# Shaping an antibody interface against a Providencia penicillin-binding protein

The target was a penicillin-binding protein from Providencia, or possibly one domain of it. Its site consisted mainly of a helical face mixing hydrophobic, charged and histidine side chains, bordered by strands and loops.

Target sequence: MKITITISDGTVPAKSYDAFTDELRARVLEVYPGSDLYIIHDSGATTFETSGFHNDKEVHIVLHELVEDVLHHGHWSN

Starting antibody Fv: VH: EVQLVESGAEVKKPGSSVKVSCKASGDTLKFLSVSWVRQAPGQGLEWMGGIDRLFETTNYAQKFQGRVTITADESTSTAYMELSSLRSEDTAVYYCARPPTGSEYRGRYFSGLGVWGQGTTVTVSS VL: QSALTQPASVSGSLGQSVTISCTGSSSDIGDDDGVSWYQQHPGKAPNLMIYDTNRASGVSNRFSGSKSGNTASLTISGLQAEDEADYYCSSLADPFVYVFGGGTKLTVL

Predicted starting complex, target first:
């Protein structure tokens, strides 16, 4: 199972990239333990790439909600 | 928990446009993601399209491509659906809907549309 | 536009069980695709009952979902008068892109 999350540069201030990435990684691996997880910050659009899951479409929705929750309620900006 | 509140009923003439609003409240979301689903009298549910503010993408059902425009205003947590070139068969109840927020479910997230607006009745008549 | 096929109506007696079917192609209801079920009473918005094979929060255990092959099923046991409603199945064509079945009217006798 592989997950690649690309976060658009404008989503999180550059100084907070590492803190945000660490929190998001922890949240995703709590739901999908043992996944190969890649979190990338890039000038392009925010995207999710997944492979090897039973319900890949549902995984995209779950990841979307996790990313939104971390962005809105996360501790990375402290 | 997020609640969705839609704008009031509309009566429109054929050939005009309607714009329905859907305001998220109860828990402020910075990245609004909603789908629009309509239901004509005595008919089934029909997905029209949706907007995803995190991806900055919008998807439309083929049937409505070219007539529907879905937007969102992040500052007011409000999504909009505009349907143009109205016809009598566009008479329906228009719902906005989304998956529930994940913070309440202890890491359980799901794809079903668990949060629905109350519906907006649009009547198109000559 | 419904790629999911449901019977137009089903009926059952108080206290009995009924099953509502939802059939699609393997790309709509394959092993990899979850199916959701909605209950709708007249004049009300749809209410999510089942997502994949799980009950939504607050939904009675009289409601259960299952899937076999390209057919998903909603089973309602111990039928009550309040269960009389329209029921819709739904699946994902893509993430955040939904497809609904045509709906099934349940009549409780």

Every structure and binding effect described here was predicted by computation rather than measured. Numbering runs sequentially along each chain and follows no antibody scheme. Binder residues carry the prefix VH or VL, and unprefixed residues belong to the target. Each step began from the best design so far and was judged against it, and only improvements were kept.

## 1. VH L54→I and VH F110→W

Our model estimated that these mutations greatly diminished binding. VH L54, in CDR-H2, had rested against T46, H64 and V67, while VH F110, in CDR-H3, only grazed I61. The variant could not be placed reliably on the target, so its contacts offered no explanation.

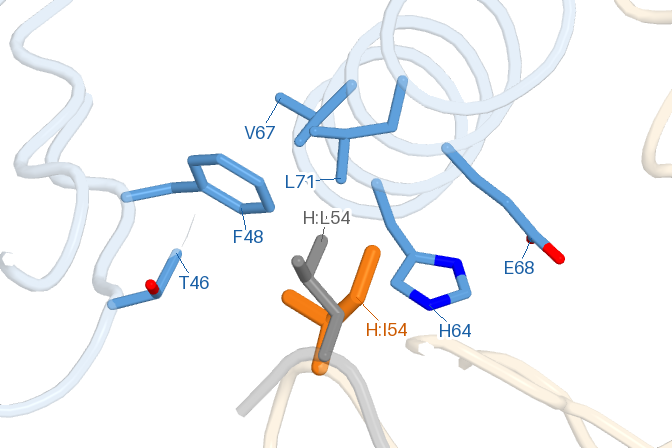
VH L54→I is shown near T46, H64 and V67, with the old side chain gray, the new one orange and target residues blue. Each close-up shows one of several predicted models, with close polar atoms joined by dashes; the text follows the consensus of the predictions, so the two can differ.

## 2. VH P100→N and VH F110→M

With these CDR-H3 mutations, predicted affinity was neither appreciably raised nor lowered. In a shifted pose, VH M110 packed against H64 and E65 and made a backbone hydrogen bond to E65, while VH N100 lost the proline's faint contact with E65. The added contacts brought no net benefit.

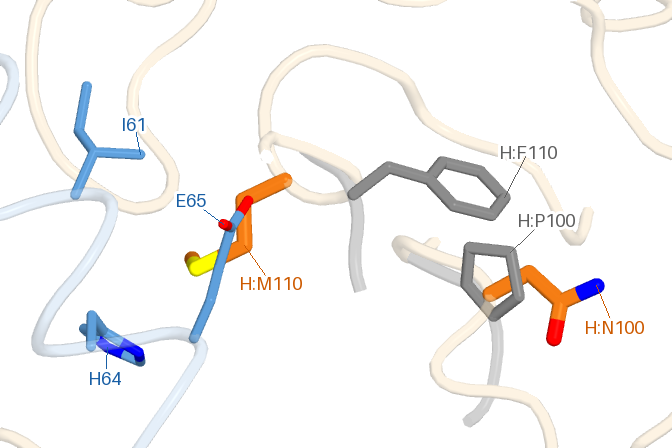
VH F110→M and VH P100→N appear near I61, H64 and E65, with the old binder overlaid on the new pose.

## 3. VH F55→L and VH S103→R

Taken together, these mutations appeared to favor binding in the model, and both were kept. VH L55 preserved the phenylalanine's packing against T46, F48 and H64. In CDR-H3, a serine that had brushed D69 became an arginine that packed against and hydrogen-bonded to H73. Its longer reach may explain the gain, although neither mutation was tested alone.

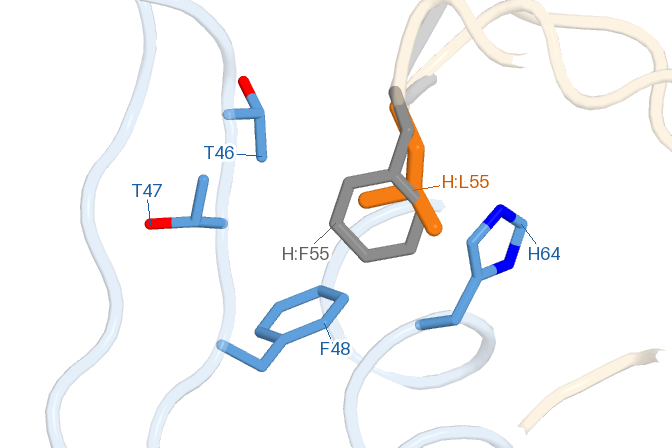
VH F55→L is shown beside T46, F48 and H64.

## 4. VH L54→N and VL D31→L

When introduced into this binder, the pair severely impaired predicted binding. The polar VH N54 lost the leucine's packing against T46, H64 and V67, and VL L31, in CDR-L1, lost a backbone hydrogen bond to H54. The binder shifted, also breaking the bond between VH D52 and H64.

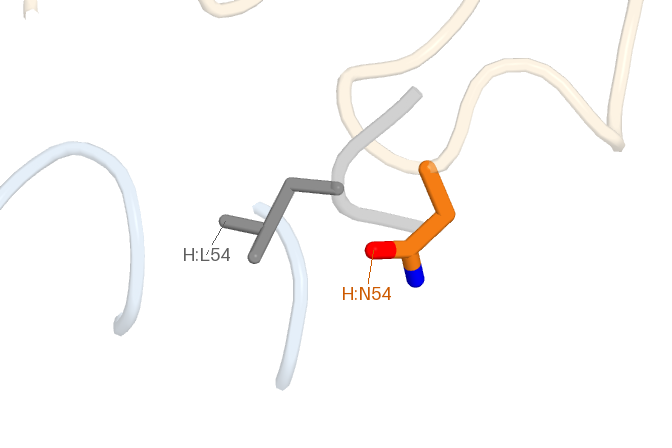
VH L54→N appears with the old binder overlaid on the new pose and no target residue close enough to draw.

## 5. VH L54→V and VL S27→G

As far as modelled binding went, this combination was detrimental. The shorter VH V54 kept H64 and V67 but exchanged T46 for E68, while VL position 27 still only skimmed K57. The pose moved, and CDR-H1 lost hydrogen bonds to H72 and H73. Hydrophobicity without leucine's shape may not suffice at VH position 54.

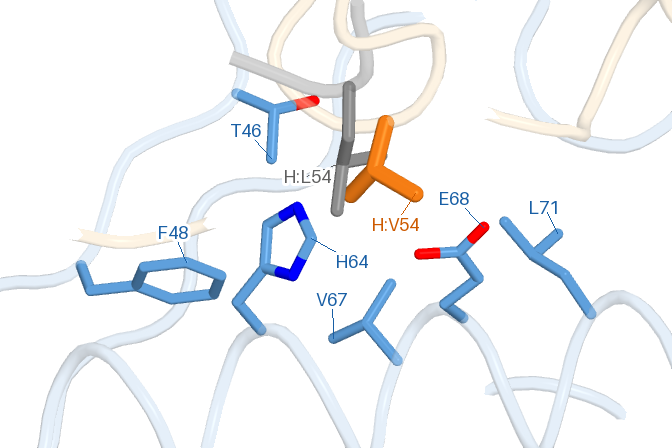
VH L54→V is shown among T46, H64, V67 and E68.

## 6. VH F31→Y

With this CDR-H1 mutation, the computed association seemed to hold. The tyrosine retained packing against T11 and L71 but lost the phenylalanine's contacts with E68, while VL D32 gained a hydrogen bond to H54. The phenylalanine stayed in place.

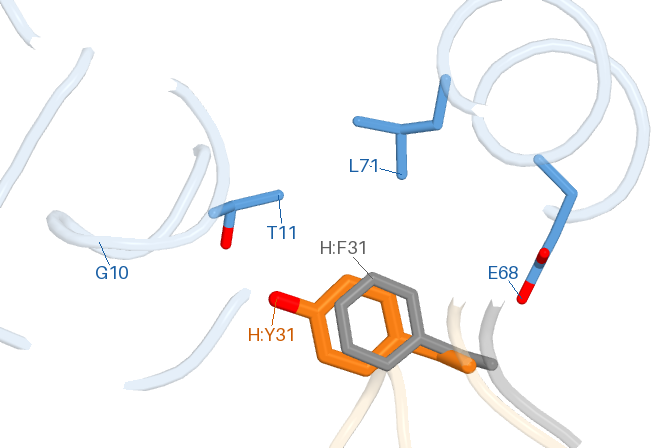
VH F31→Y is shown near G10, T11, E68 and L71.

## 7. VH F110→L and VL Y98→I

Our model estimated that this pair diminished binding. VH L110 packed against E65, which the ring had only brushed, and VL I98, in CDR-L3, lost a marginal contact with I61. The accompanying shift, which cost CDR-H1 its bonds to H72 and H73, may have mattered more.

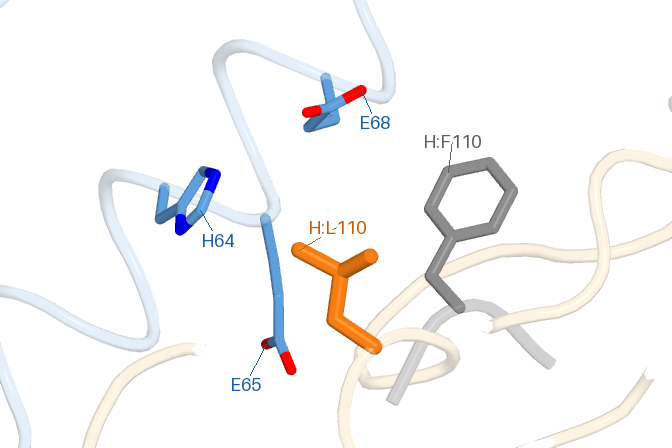
VH F110→L appears near H64, E65 and E68, with the old binder overlaid on the new pose.

## 8. VH F110→R and VL D31→E

Relative to the best design so far, these mutations lowered predicted affinity. VH R110 grazed I61 and V62 instead of I61 and E65, forming no salt bridge, and VL E31 kept the backbone hydrogen bond to H54. Such small differences did not explain the decline.

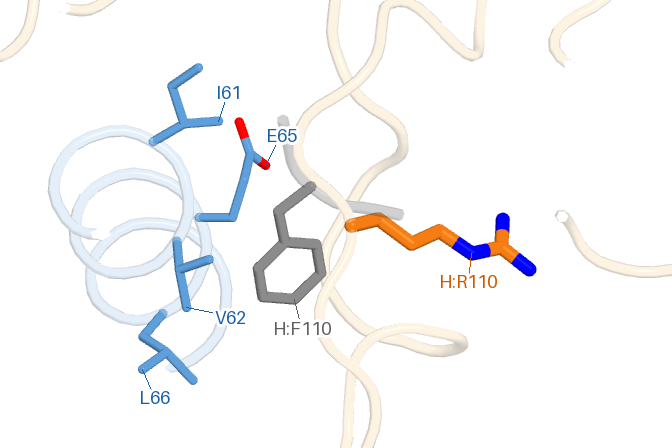
VH F110→R is shown beside I61, V62, E65 and L66.

## 9. VL F96→Y

Taken on its own, this CDR-L3 mutation appeared to favor predicted binding, and it was carried forward. The ring still lay against I61 and H64, but now also packed against H60 and hydrogen-bonded to its backbone. The hydroxyl probably helped by adding a polar anchor without sacrificing aromatic packing.

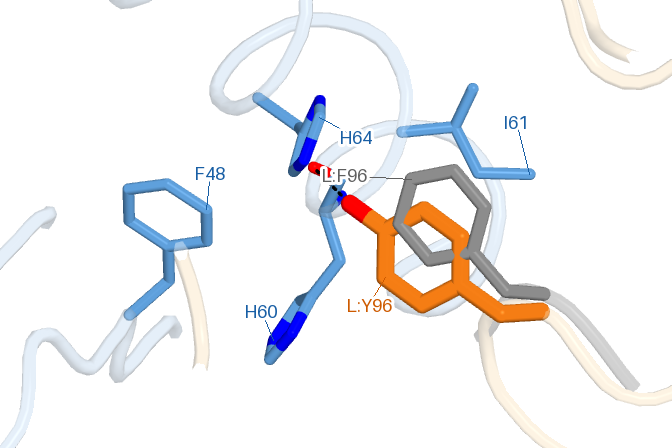
VL F96→Y is shown with F48, H60, I61 and H64.

## 10. VH F31→Y and VH P100→Y

Introduced together, these tyrosines sharply impaired modelled binding. VH Y31 kept T11 and L71, but both it and VH K30 lost backbone hydrogen bonds to E68. VH Y100 gave up a light touch on E65. Given the neutral outcomes of steps 2 and 6, a bulky ring at VH position 100 was the likelier cause.

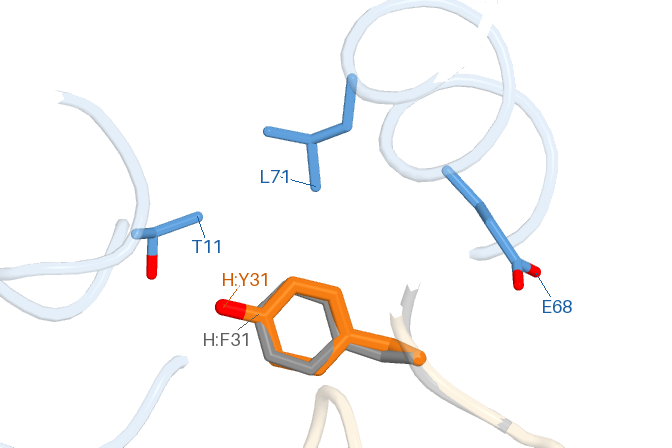
VH F31→Y is shown beside T11, E68 and L71.

## 11. VH L55→M and VL S27→W

For expected binding, these mutations were detrimental. VH M55 retained F48 and H64 but lost T46, whereas VL W27 turned a faint contact with K57 into packing and a backbone hydrogen bond. Contact with T46 may have been worth more, although the two effects were not separated.

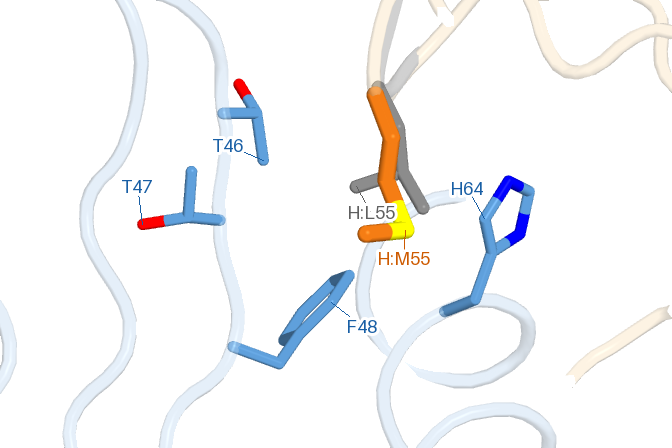
VH L55→M is shown near T46, F48 and H64.

## 12. VH F31→Y and VH G107→L

With these mutations, the predicted association seemed to improve greatly, and both were retained. In CDR-H3, where glycine had made no lasting contact, VH L107 packed against V31 and V62. VH Y31 kept T11, left L71 and E68, and hydrogen-bonded to the backbone of G10. The pose shifted, restoring the starting design's salt bridge between VH R98 and E68.

Since the tyrosine alone had been neutral, burying leucine against the valines was the more plausible source of the gain. The leucine was never tested separately, however, and the mutations may have cooperated.

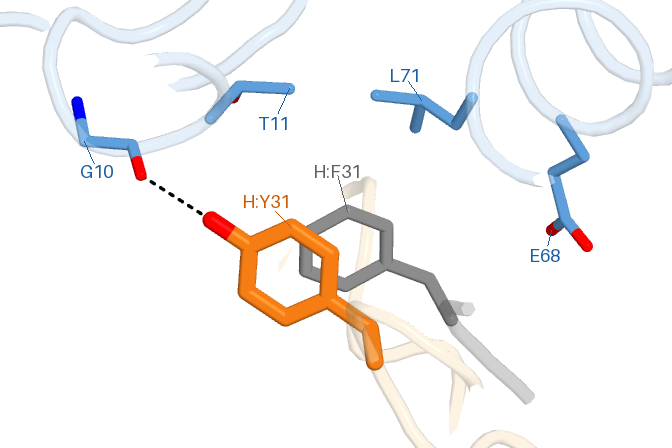
VH F31→Y is shown among G10, T11, E68 and L71.

## 13. VH L54→Y and VL D31→N

Our model estimated that this pair drastically diminished binding. VH L54 had still been seated against T46, H64 and V67, whereas VL D31 scarcely reached N55. No reliable pose emerged, so crowding by the larger ring remained a conjecture.

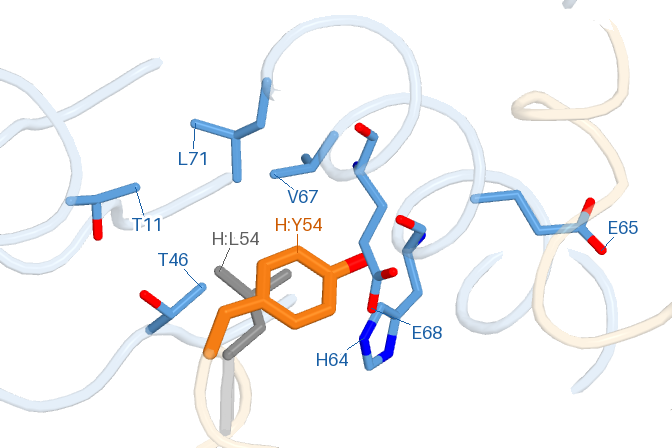
VH L54→Y appears near T46, H64 and V67, with the variant overlaid on the earlier pose.

## 14. VH R98→S and VL D32→G

Compared with the best design so far, this variant had much lower computed affinity. VH S98, in CDR-H3, lost the salt bridge with E68, and VL G32 lost the aspartate's packing against N55. Neither small residue found a stable replacement contact, and either loss could have contributed.

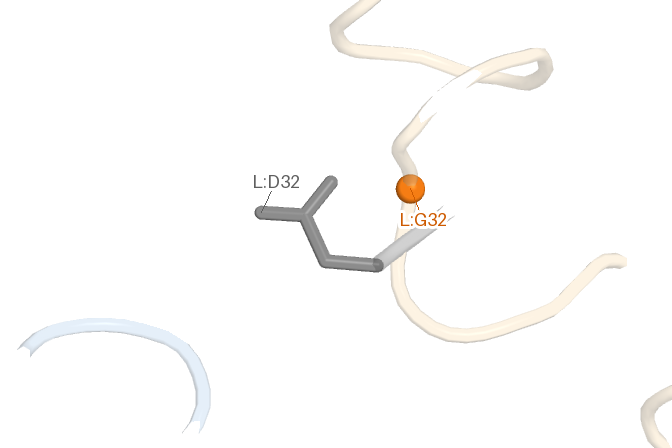
VL D32→G appears with the old binder overlaid on the new pose and no target residue within drawing range.

## 15. VH F110→L

On its own, this mutation appeared to strongly disfavor binding in the model. In the pose adopted at step 12, VH F110 lay across H64, E65 and E68 and made a backbone hydrogen bond to E65. Leucine packed only against I61 and E65 and lacked that bond. A formerly peripheral ring had apparently become central, offering a broad face that leucine could not match.

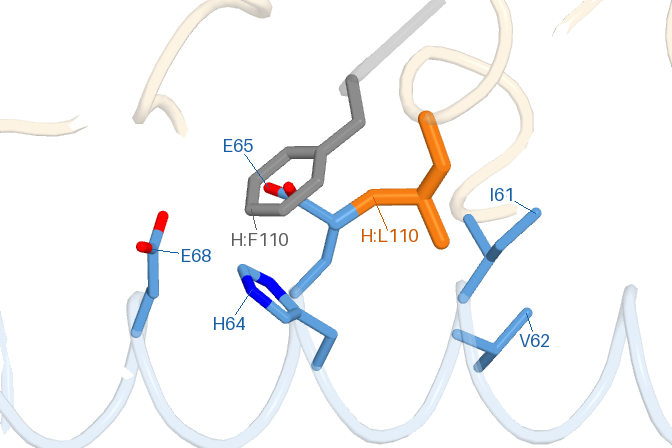
VH F110→L is shown with I61, H64, E65 and E68.

## 16. VH R98→E

When introduced alone, this charge reversal severely impaired predicted binding. The salt bridge with E68 vanished, as did hydrogen bonds from elsewhere in CDR-H3 to E65 and H73. Glutamate was presumably repelled by the acidic surface that arginine had complemented.

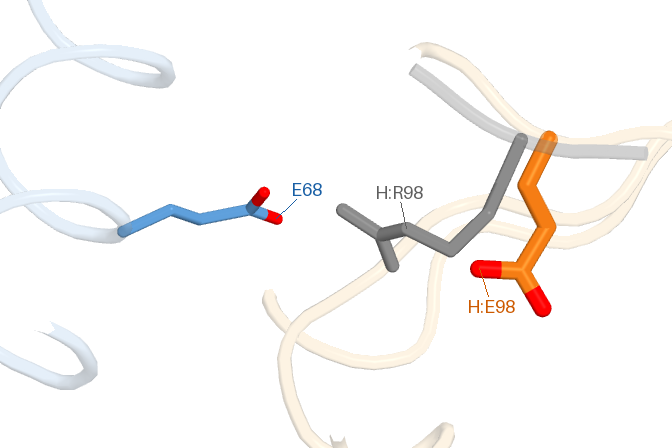
VH R98→E is shown with E68.

## 17. VH Y109→F and VH F110→Q

As far as computed binding went, these adjacent mutations were detrimental. VH F109 packed against V62, E65 and L66 but lacked the tyrosine's hydrogen bonds to E65. VH Q110 abandoned H64, E65 and E68 for a glancing contact with I61, and the VH R98 salt bridge was lost. Wider packing at one position apparently could not compensate.

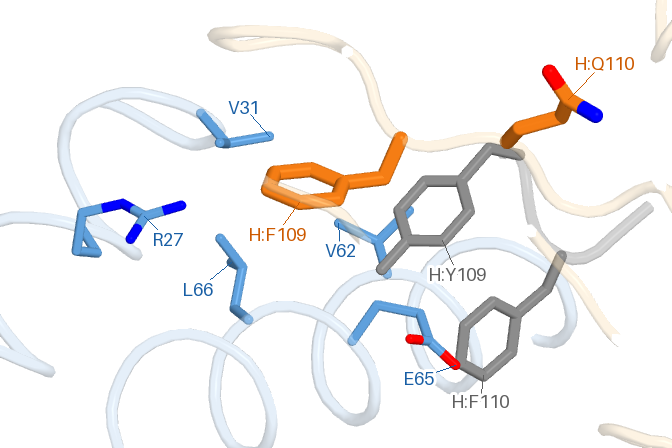
VH Y109→F and VH F110→Q appear near V62, E65 and L66, with the old binder overlaid on the new pose.

## 18. VH L55→T and VH F110→H

With this pair, the modelled association seemed to deteriorate. VH T55 touched F48 in place of T46 and H64, and VH H110 left the phenylalanine's seat, merely skimming E58, I61 and V62. As the pose shifted, VH L107 lost V62 and VH R108 lost its salt bridge with E58. The more polar replacements may have suited these packing sites poorly.

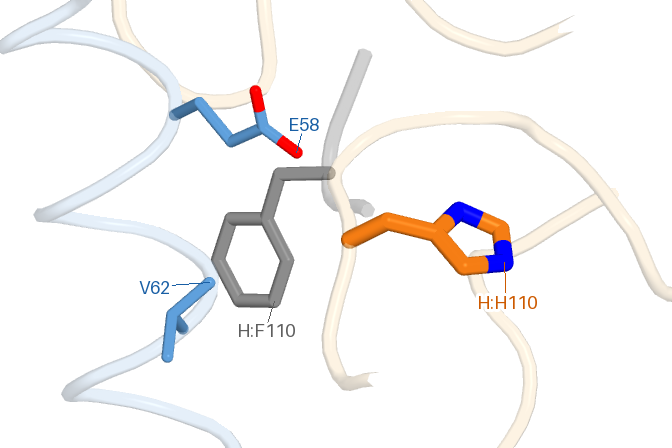
VH F110→H appears near E58 and V62, with the old binder overlaid on the new pose.

## The final design and what the target wants

The best design overall came from step 12 and was predicted to bind far better than the start. It carried VH F31→Y, VH F55→L, VH S103→R, VH G107→L and VL F96→Y.

Final sequence: VH: EVQLVESGAEVKKPGSSVKVSCKASGDTLKYLSVSWVRQAPGQGLEWMGGIDRLLETTNYAQKFQGRVTITADESTSTAYMELSSLRSEDTAVYYCARPPTGREYRLRYFSGLGVWGQGTTVTVSS VL: QSALTQPASVSGSLGQSVTISCTGSSSDIGDDDGVSWYQQHPGKAPNLMIYDTNRASGVSNRFSGSKSGNTASLTISGLQAEDEADYYCSSLADPYVYVFGGGTKLTVL

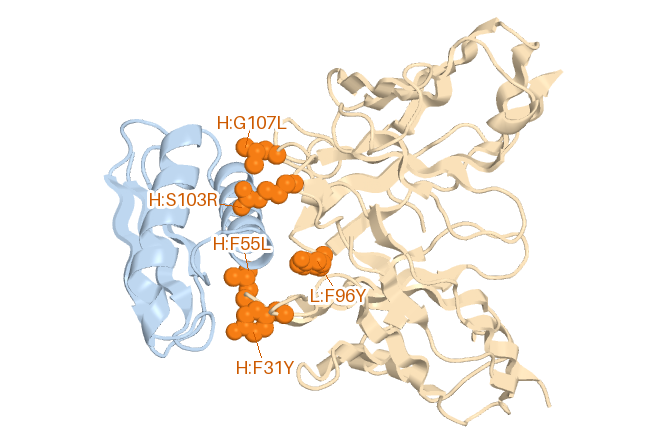
The final complex is shown with the target pale blue, the binder pale orange and side chains differing from the start as orange spheres.

The predictions favored a CDR-H3 that met the target helix with both positive charge and broad packing. Single mutations supported arginine at VH position 98, opposite E68, and phenylalanine at VH position 110, across H64, E65 and E68. They also supported tyrosine at VL position 96, whose hydrogen bond had moved from H60 to E68 in the final pose.

Evidence from paired mutations was less direct. It favored leucines at VH positions 54 and 55 against T46 and H64, and another at VH position 107 against V31 and V62. Around these, it favored VH R103 reaching H73, VH Y109 bonding to E65 and, alongside VH L107, VH Y31 bonding to G10.

The predictions argued against removing or reversing the charge of VH R98, placing a bulky ring at VH position 100, or replacing VH F110 once it was seated. Every variant lacking VH L54 also fared worse, even with isoleucine or valine, although each carried a second mutation. Overall, the models favored additions that reached unused target surface while preserving the contacts around H64, E65 and E68.